# Reading a minibinder's interface with a bacterial plasmid stabilization protein

The starting design is a 91-residue helical minibinder that rests three of its helices against a bacterial plasmid stabilization protein. All structures and effects here are computed, and none comes from a binding measurement.

Target sequence: MAKYRVAFSDRAKKEMLSLSEETFNRIAEGCKRLEENPIPDGKHIKKLKGYESLFRLRVGDYRIVFHWKGSEVNIATILTRQDFGKKY

Starting design: MSEKEWRKERLKLYKEIMKDGKKLIKKALKKGEEQKIIDFVAKKIVSSKGKYPNNPTFEAAAAFYVAMELGKSSKFVDEVLEKIEKIKKKQ

Predicted structure:
Amino acid sequence: MAKYRVAFSDRAKKEMLSLSEETFNRIAEGCKRLEENPIPDGKHIKKLKGYESLFRLRVGDYRIVFHWKGSEVNIATILTRQDFGKKY
Amino acid sequence: MSEKEWRKERLKLYKEIMKDGKKLIKKALKKGEEQKIIDFVAKKIVSSKGKYPNNPTFEAAAAFYVAMELGKSSKFVDEVLEKIEKIKKKQ
């Protein structure tokens, strides 16, 4: 049974379905791992400085931005590394 | 089929599943009967054979999008895919 509930924003849902087949598989696997452990490890998962409960999961050239509160993880957006750097 | 066309068709299949299953899904969620939803989604994906790409990644994406909409975990996706395999072996 999953320890954390992972939900997707409307934006993130659309982004997931717009991904290439290979990228979709990689990111879906990353999101599956957040169901077990969203805790920052300084490598794959980092807390974003200057934000209350915002984190990012690194998957290859992508950054999955999520809010985390209690047992709930909410995927806000899926960005390339470049777009992530521009916003965060 | 191009990646762009596959992306469009996966969204189209997801919308069809949610439309056709609206009453069943609503009733099953209310009663906590998740297996009925899994069975319906799997059967709908298989019944679309020849209409959409018949490959595991397309099927997984459709199941994943249904899971995203219903707030279900990856276990739901795994169970749908297992059911699809069972249905295909009966054919």
């Amino acid at each position: 049974m999953a320890k954390y509930r992972v939900a997707f924003s409307d934006r993130a849902k659309k982004e997931m379905l717009s991904l290439s087949e290979e990228t979709f598989n990689r990111i879906a696997e990353g999101c599956k791992r957040l169901e077990e452990n969203p805790i920052p490890d300084g490598k794959h998962i980092k807390k974003l400085k200057g934000y209350e409960s915002l984190f990012r999961l690194r998957v290859g050239d992508y950054r999955i931005v999520f809010h985390w509160k209690g047992s709930e993880v909410n995927i806000a957006t899926i960005l390339t590394r470049q777009d992530f750097g521009k916003k965060y | 089929m191009s990646e762009k066309e596959w992306r469009k068709e996966r969204l189209k299949l997801y919308k069809e599943i949610m439309k056709d299953g609206k009453k069943l899904i609503k009733k099953a969620l209310k009663k906590g009967e998740e297996q009925k939803i899994i069975d319906f989604v799997a059967k709908k994906i298989v019944s679309s054979k020849g209409k959409y790409p018949n490959n595991p990644t397309f099927e997984a994406a459709a199941a994943f999008y249904v899971a995203m909409e219903l707030g279900k975990s990856s276990k739901f996706v795994d169970e749908v895919l297992e059911k699809i395999e069972k249905i295909k072996k009966k054919q």

Binder helix 1 runs beside the target stretch from Leu17 to Glu21. Helix 3 lays its side chains across a largely hydrophobic patch that includes the target's Phe8, Met16, Phe24 and Ala28. Helix 4 meets the target's Lys32 and Glu35, with binder Asp78 forming a salt bridge to the lysine.

Each mutant is built on the best design so far, the current lead, and compared with it. All substitutions are in the binder.

## The flanking helices

Q: Ser74, on helix 4, touches the target's Lys32 and hydrogen-bonds to its Glu35 through both backbone and side chain. What does S74Y do?

A: Computed binding goes down, and the mutant cannot be placed reliably on the target. A tyrosine ring probably holds its hydroxyl too far out to copy serine's short-range bond.

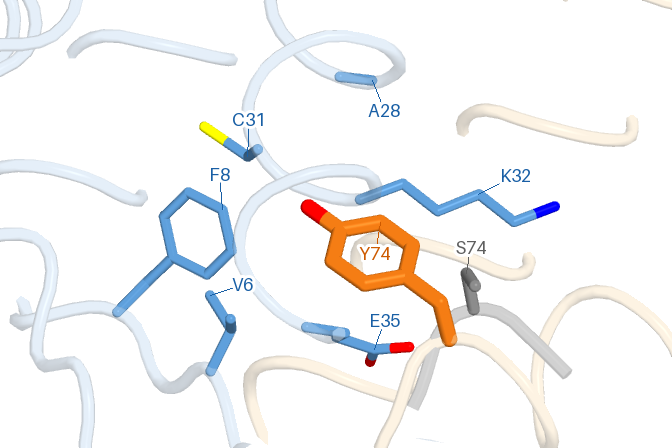
S74Y near the target's Lys32 and Glu35, with the old side chain in gray, the new one in orange and target residues in blue. In every panel, a dashed line is a polar contact in that particular model; the description keeps to bonds found in a majority of the models.

Q: On helix 1, Glu3 touches the target's Ser20 and hydrogen-bonds to the backbone of its Glu21, while Arg10 bonds to the target backbone at Leu17 and Leu19. What follows from E3D with R10A?

A: Computed binding drops sharply, leaving no dependable model of the complex. Aspartate has less reach and alanine has no side-chain hydrogen-bond donor, so either could loosen this helix.

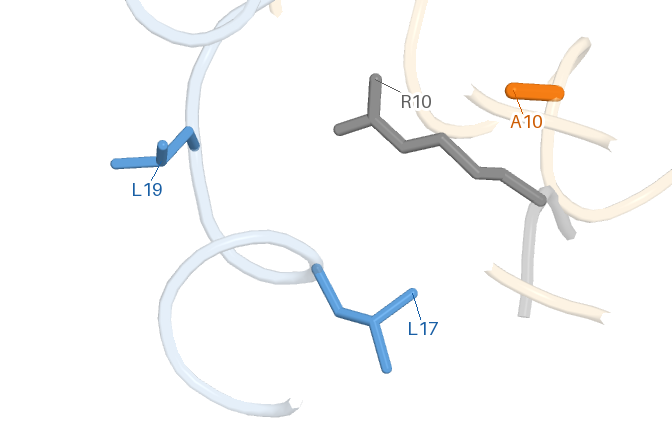
R10A beside the target's Leu17 and Leu19.

## The ends of helix 3

Q: Thr57 touches and hydrogen-bonds to the target's Glu21, and Glu69 only grazes the target's Lys13. How does T57S with E69M fare?

A: Computed binding goes up, and this mutant becomes the current lead. Ser57 keeps the Glu21 contacts and adds a hydrogen bond to the target's Asn25, while Met69 settles against Lys13, plausibly along its hydrocarbon stem. Either substitution could account for the gain.

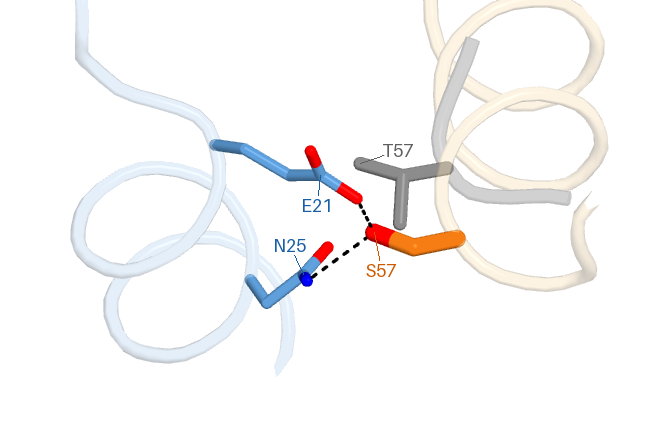
T57S with the target's Glu21 and Asn25.

## Helix 1 and the hydrophobic patch

Q: Glu9, on helix 1, has no lasting contact with the target. Does E9L matter?

A: Computed binding holds about level, so the lead stays. Leucine makes no lasting contact either, which likely explains the indifference.

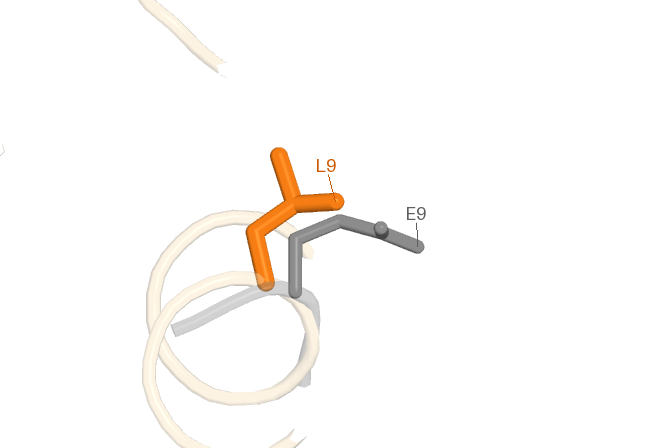
E9L, with no target residue near enough to draw.

Q: Arg7, on helix 1, touches the target's Ser18 and hydrogen-bonds to its backbone. Tyr65, on helix 3, lies against the target's Leu17 and Phe24 and bonds to the backbone of its Met16. What about R7Q with Y65E?

A: Down goes computed binding, by a wide margin, and the binder's placement becomes uncertain. Putting a charge where a ring covered hydrophobic side chains could be costly, but so could shortening residue 7.

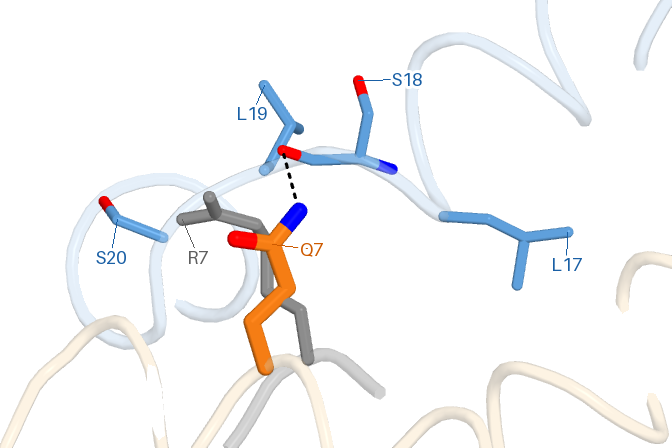
R7Q beside the target's Leu17, Ser18, Leu19 and Ser20.

Q: Phe64, on helix 3, nestles among the target's Phe8, Met16, Phe24 and Ala28. What happens with F64L?

A: Computed binding falls steeply, and no trustworthy arrangement emerges. Leucine is still hydrophobic, so the site seems to need the size and flat face of an aromatic ring.

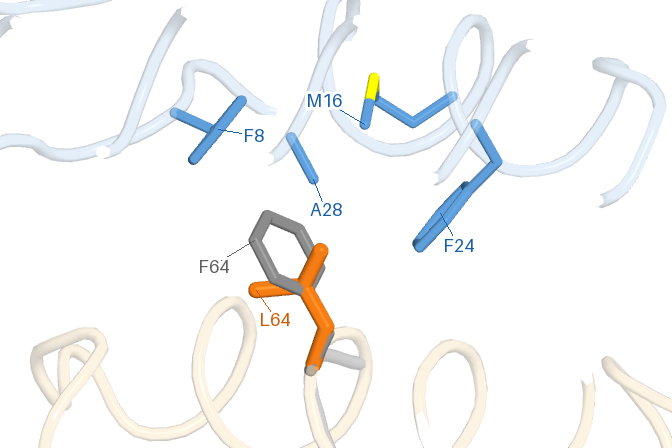
F64L among the target's Phe8, Met16, Phe24 and Ala28.

Q: Glu3 still meets the target's Ser20 and Glu21 backbone, and Phe64 sits in the patch. What if E3Q accompanies F64L?

A: Computed binding again goes far down, with the placement unresolved. F64L does that alone, so we learn only that E3Q does not rescue it.

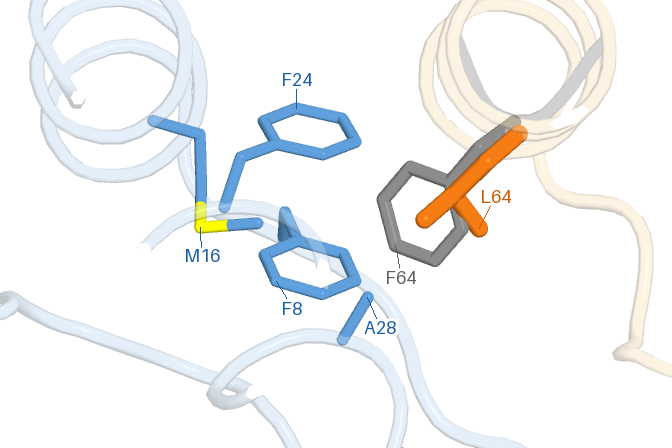
F64L, from the E3Q double mutant, with the target's Phe8, Met16, Phe24 and Ala28.

## The face of helix 3

Q: Ala60 lies a helical turn from Phe64 and makes no sustained target contact. What does A60F bring?

A: A large rise in computed binding makes this the current lead. The ring lies across the target's Asn25, Ala28 and Glu29, and the backbone of binder Ser57 gains a hydrogen bond to Asn25. Ser57 no longer nestles against Glu21, and the binder's Phe64 and Tyr65 lose their hold on the target's Met16. Covering surface that alanine could not reach apparently outweighs those losses.

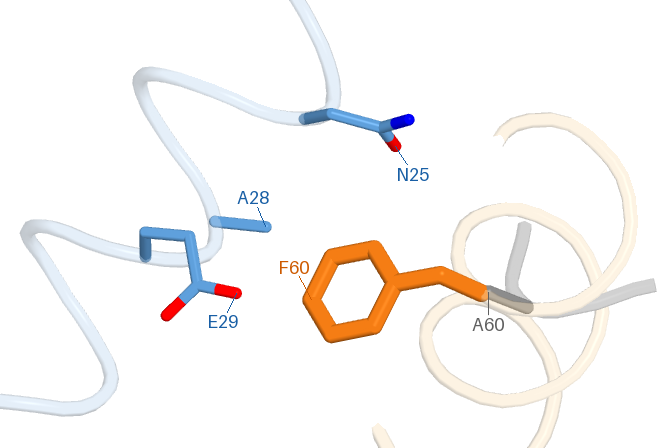
A60F against the target's Asn25, Ala28 and Glu29.

Q: Phe64 now contacts the target's Phe8, Phe24 and Ala28. What is the effect of F64R?

A: Computed binding goes down heavily. Arginine still touches Phe24 and Ala28, and adds hydrogen bonds to the target's Asn25 and a salt bridge with its Glu29, but it leaves Phe8. Binder Phe60 also loses the target's Ala28 and Glu29, and binder Tyr14 loses Leu17. The polar gains seem a poor trade for aromatic packing.

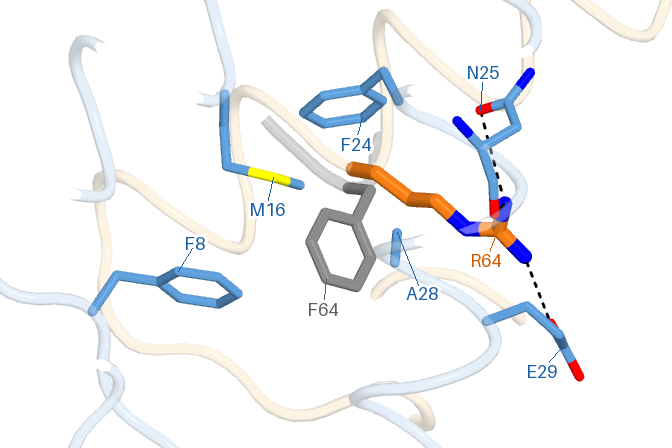
F64R with the target's Phe8, Phe24, Asn25, Ala28 and Glu29.

Q: Phe60 covers the target's Asn25, Ala28 and Glu29, and Tyr65 touches its Leu17. How does F60W with Y65F compare?

A: It sends computed binding far down. Trp60 trades the target's Glu29 for Phe24, and binder Ser57 loses its backbone bond to Asn25. Yet Phe65 reaches the target's Met16, Leu17 and Phe24, and helix 1 gains contacts too. The contacts do not readily explain so large a loss, and neither substitution is tested alone.

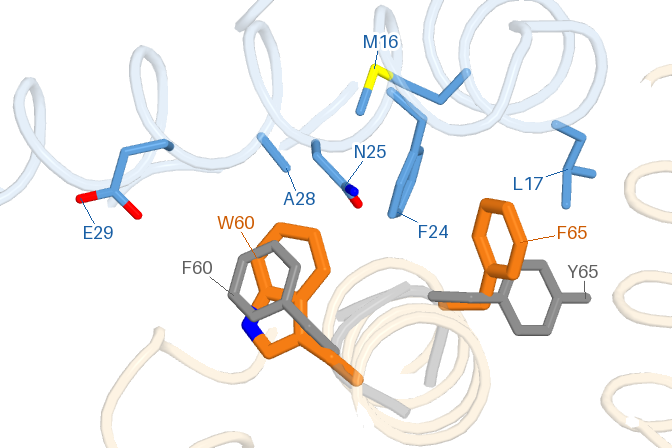
F60W and Y65F with the target's Met16, Leu17, Phe24, Asn25, Ala28 and Glu29.

## The rim of the patch

Q: Met69 rests on the target's Lys13, and Ser74 meets its Lys32 and Glu35. Where does M69I with S74K lead?

A: Computed binding plunges, and the complex cannot be modelled with confidence. Lysine, like tyrosine earlier, may be too large for position 74, and it brings positive charge near the target's Lys32. The branched isoleucine may share the blame.

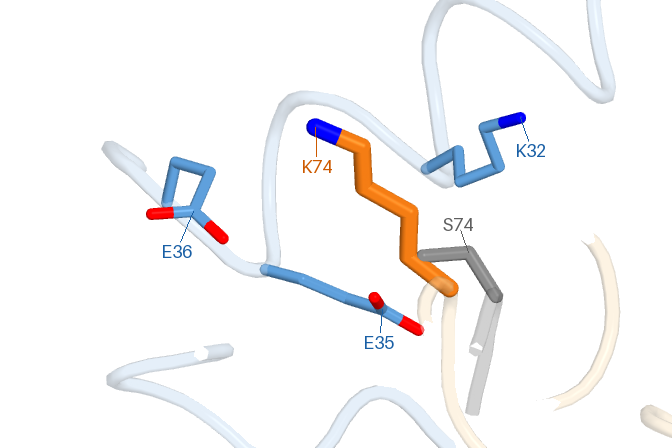
S74K near the target's Lys32, Glu35 and Glu36.

Q: Leu11, on helix 1, touches the target's Leu17, and Ala61, on helix 3, touches its Phe24. What comes of L11V with A61S?

A: Computed binding goes up, and the pair is carried forward as the current lead. Val11 keeps the Leu17 contact. Ser61 stays against Phe24 and now also touches and hydrogen-bonds to the target's Glu21. A small hydroxyl suits this border between polar and hydrophobic surface, though its share of the gain is not isolated.

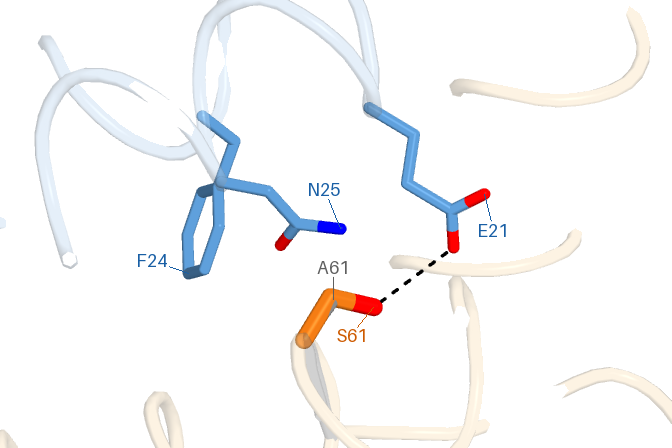
A61S with the target's Glu21, Phe24 and Asn25.

Q: Tyr14, on helix 1, also leans on the target's Leu17. What does Y14R change?

A: Computed binding goes down a long way. Arginine still reaches Leu17, but the binder's Trp6 loses a hydrogen bond to the target's Glu21, Arg7 leaves Ser18, and Val11 leaves Leu17. The tyrosine may help seat the whole helix.

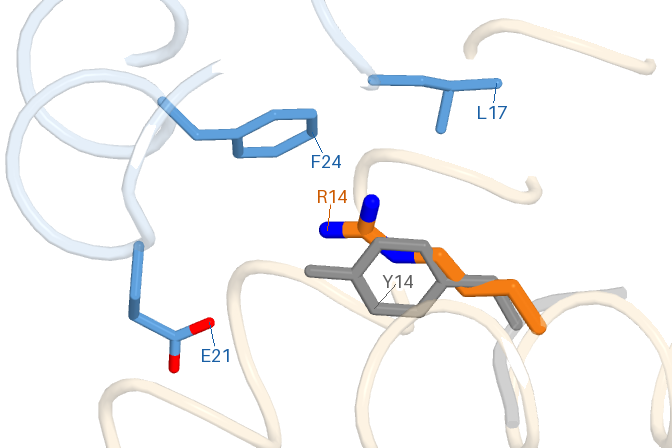
Y14R near the target's Leu17, Glu21 and Phe24.

## Around the target's Glu21 and Phe24

Q: Trp6, on helix 1, lies against the target's Glu21 and hydrogen-bonds to it, while Phe64 meets the target's Phe8, Phe24 and Ala28. What results from W6K with F64Y?

A: Computed binding is essentially unchanged, and the lead is kept. Tyr64 preserves the phenylalanine's contacts, consistent with a need for an aromatic ring. Lys6 finds no steady partner, and binder Glu3 leaves the target's Ser20. Trp6 looks dispensable here, unless the substitutions offset each other.

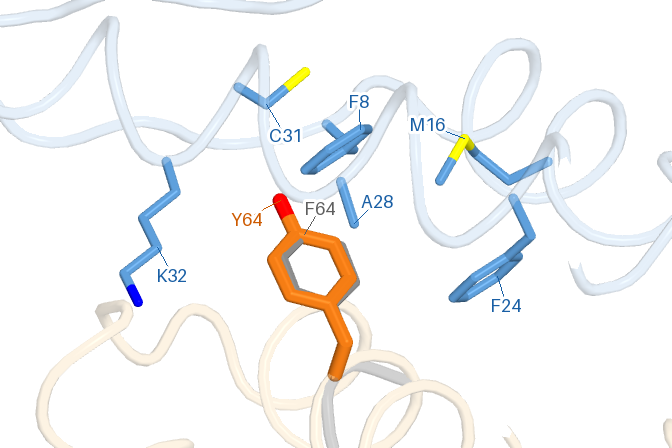
F64Y with the target's Phe8, Phe24 and Ala28.

Q: Trp6 bonds to the target's Glu21, which Phe58, on helix 3, only brushes. How about W6L with F58W?

A: This time computed binding goes down. Leu6 has no steady contact. The binder's Asn55 and the backbone of Trp58 gain hydrogen bonds to Glu21, while Ser57 loses its backbone bond to the target's Asn25. Since the previous mutant tolerated losing Trp6, the bulkier residue 58 is a plausible but unproven cause.

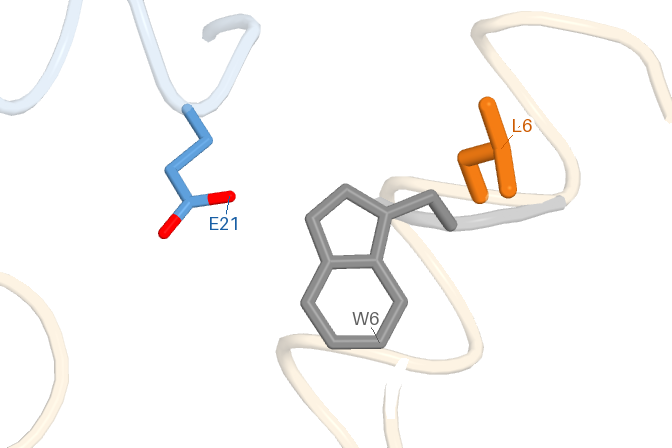
W6L beside the target's Glu21.

Q: Phe64 touches the target's Phe8, Phe24 and Ala28, now with Phe60 and Ser61 nearby. What does F64L do in this setting?

A: Computed binding sinks far below the lead, with no reliable placement. The added contacts nearby apparently cannot replace the ring.

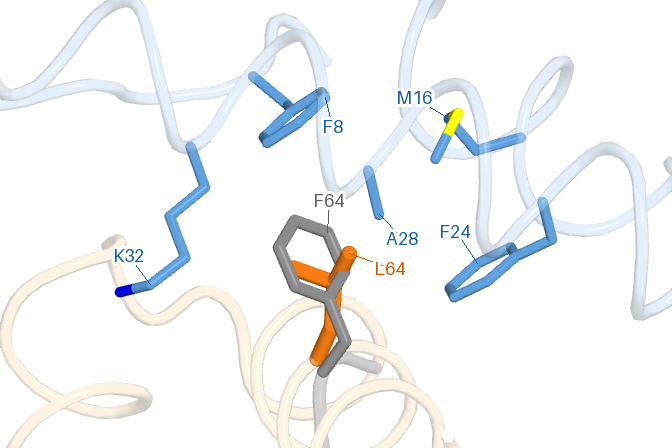
F64L with the target's Phe8, Met16, Phe24, Ala28 and Lys32.

Q: And what does F64E do to that ring's contacts with the target's Phe8, Phe24 and Ala28?

A: Computed binding goes down sharply. Glutamate keeps Phe24 and Ala28 but misses Phe8, as arginine did. Binder Phe60 slips off Ala28, and Ser57 loses its backbone bond to the target's Asn25. Neither charge seems to suit this hydrophobic site.

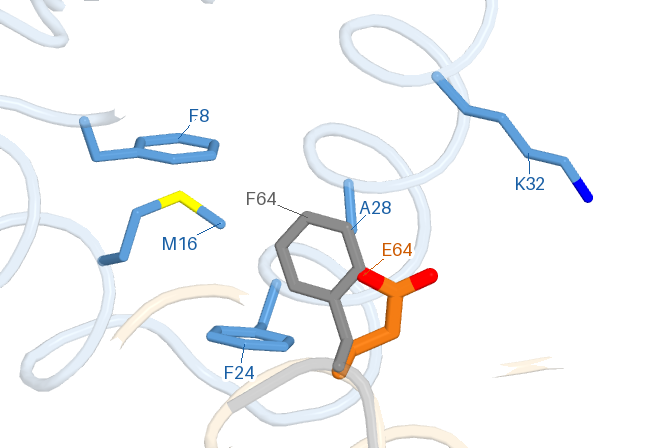
F64E with the target's Phe8, Phe24, Ala28 and Lys32.

Q: Ser61 touches the target's Phe24 and bonds to its Glu21, and Met68, further along helix 3, contacts the target's Phe8, Lys13 and Met16. What happens with S61I and M68K?

A: Computed binding takes a large step down, and the binder sits differently. Ile61 touches the target's Phe24 and Ala28, without the Glu21 bond. Lys68 moves to the target's Leu17 and Phe24 and bonds to the backbone at Leu17 and Leu19. Extra bulk at 61 or a charge at 68 could each have displaced the helix.

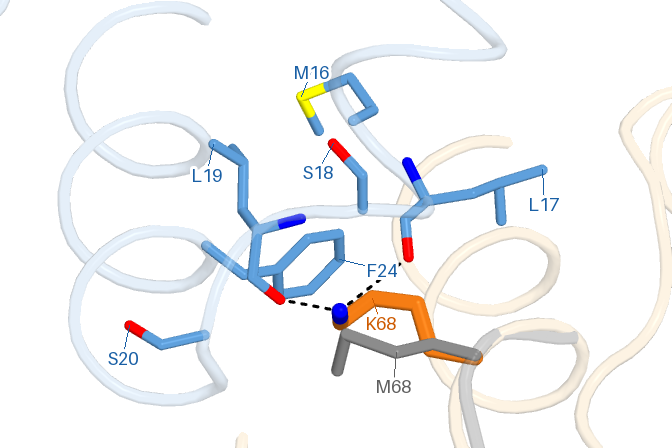
M68K, with the old binder overlaid on the new pose, near the target's Met16, Leu17, Leu19 and Phe24.

## The whole interface

The best design carries L11V, T57S, A60F, A61S and E69M. Its computed binding is far above that of the starting design, and its interface is predicted with confidence.

Final design: MSEKEWRKERVKLYKEIMKDGKKLIKKALKKGEEQKIIDFVAKKIVSSKGKYPNNPSFEFSAAFYVAMMLGKSSKFVDEVLEKIEKIKKKQ

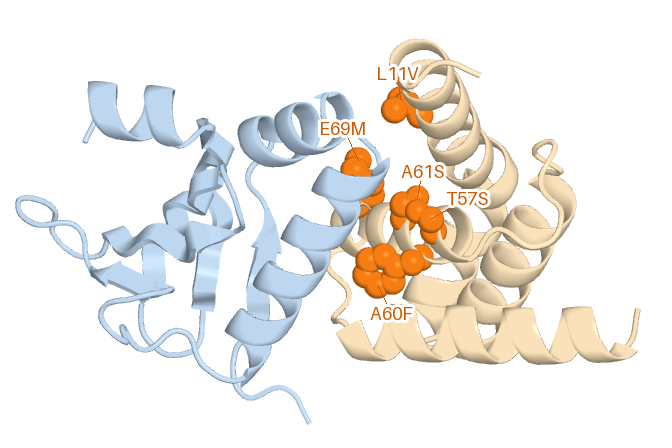
The final complex, with the target in pale blue, the binder in pale orange and side chains that differ from the start as orange spheres.

The predictions favor an interface built on two aromatic rings of binder helix 3. Position 64 needs phenylalanine, or perhaps tyrosine, against the target's Phe8, Phe24 and Ala28. Phenylalanine at 60 extends that cover over the target's Asn25 and Glu29. On helix 1, tyrosine at 14 is favored over arginine beside the target's Leu17.

Around this core, the predictions favor small serines: at 57 and 61 for the target's Asn25 and Glu21, and at 74 for its Glu35. They also support methionines at 68 and 69 by the target's Lys13, Tyr65 and Val11 against its Leu17, and arginines at 7 and 10 along its Ser18 and Leu19. Apart from position 74, that support comes from paired substitutions and is less certain.

Above all, the predictions argue against leucine or a charge at 64, arginine at 14 and bulk at 74. New hydrogen bonds and salt bridges are not expected to make up for lost aromatic packing in the patch.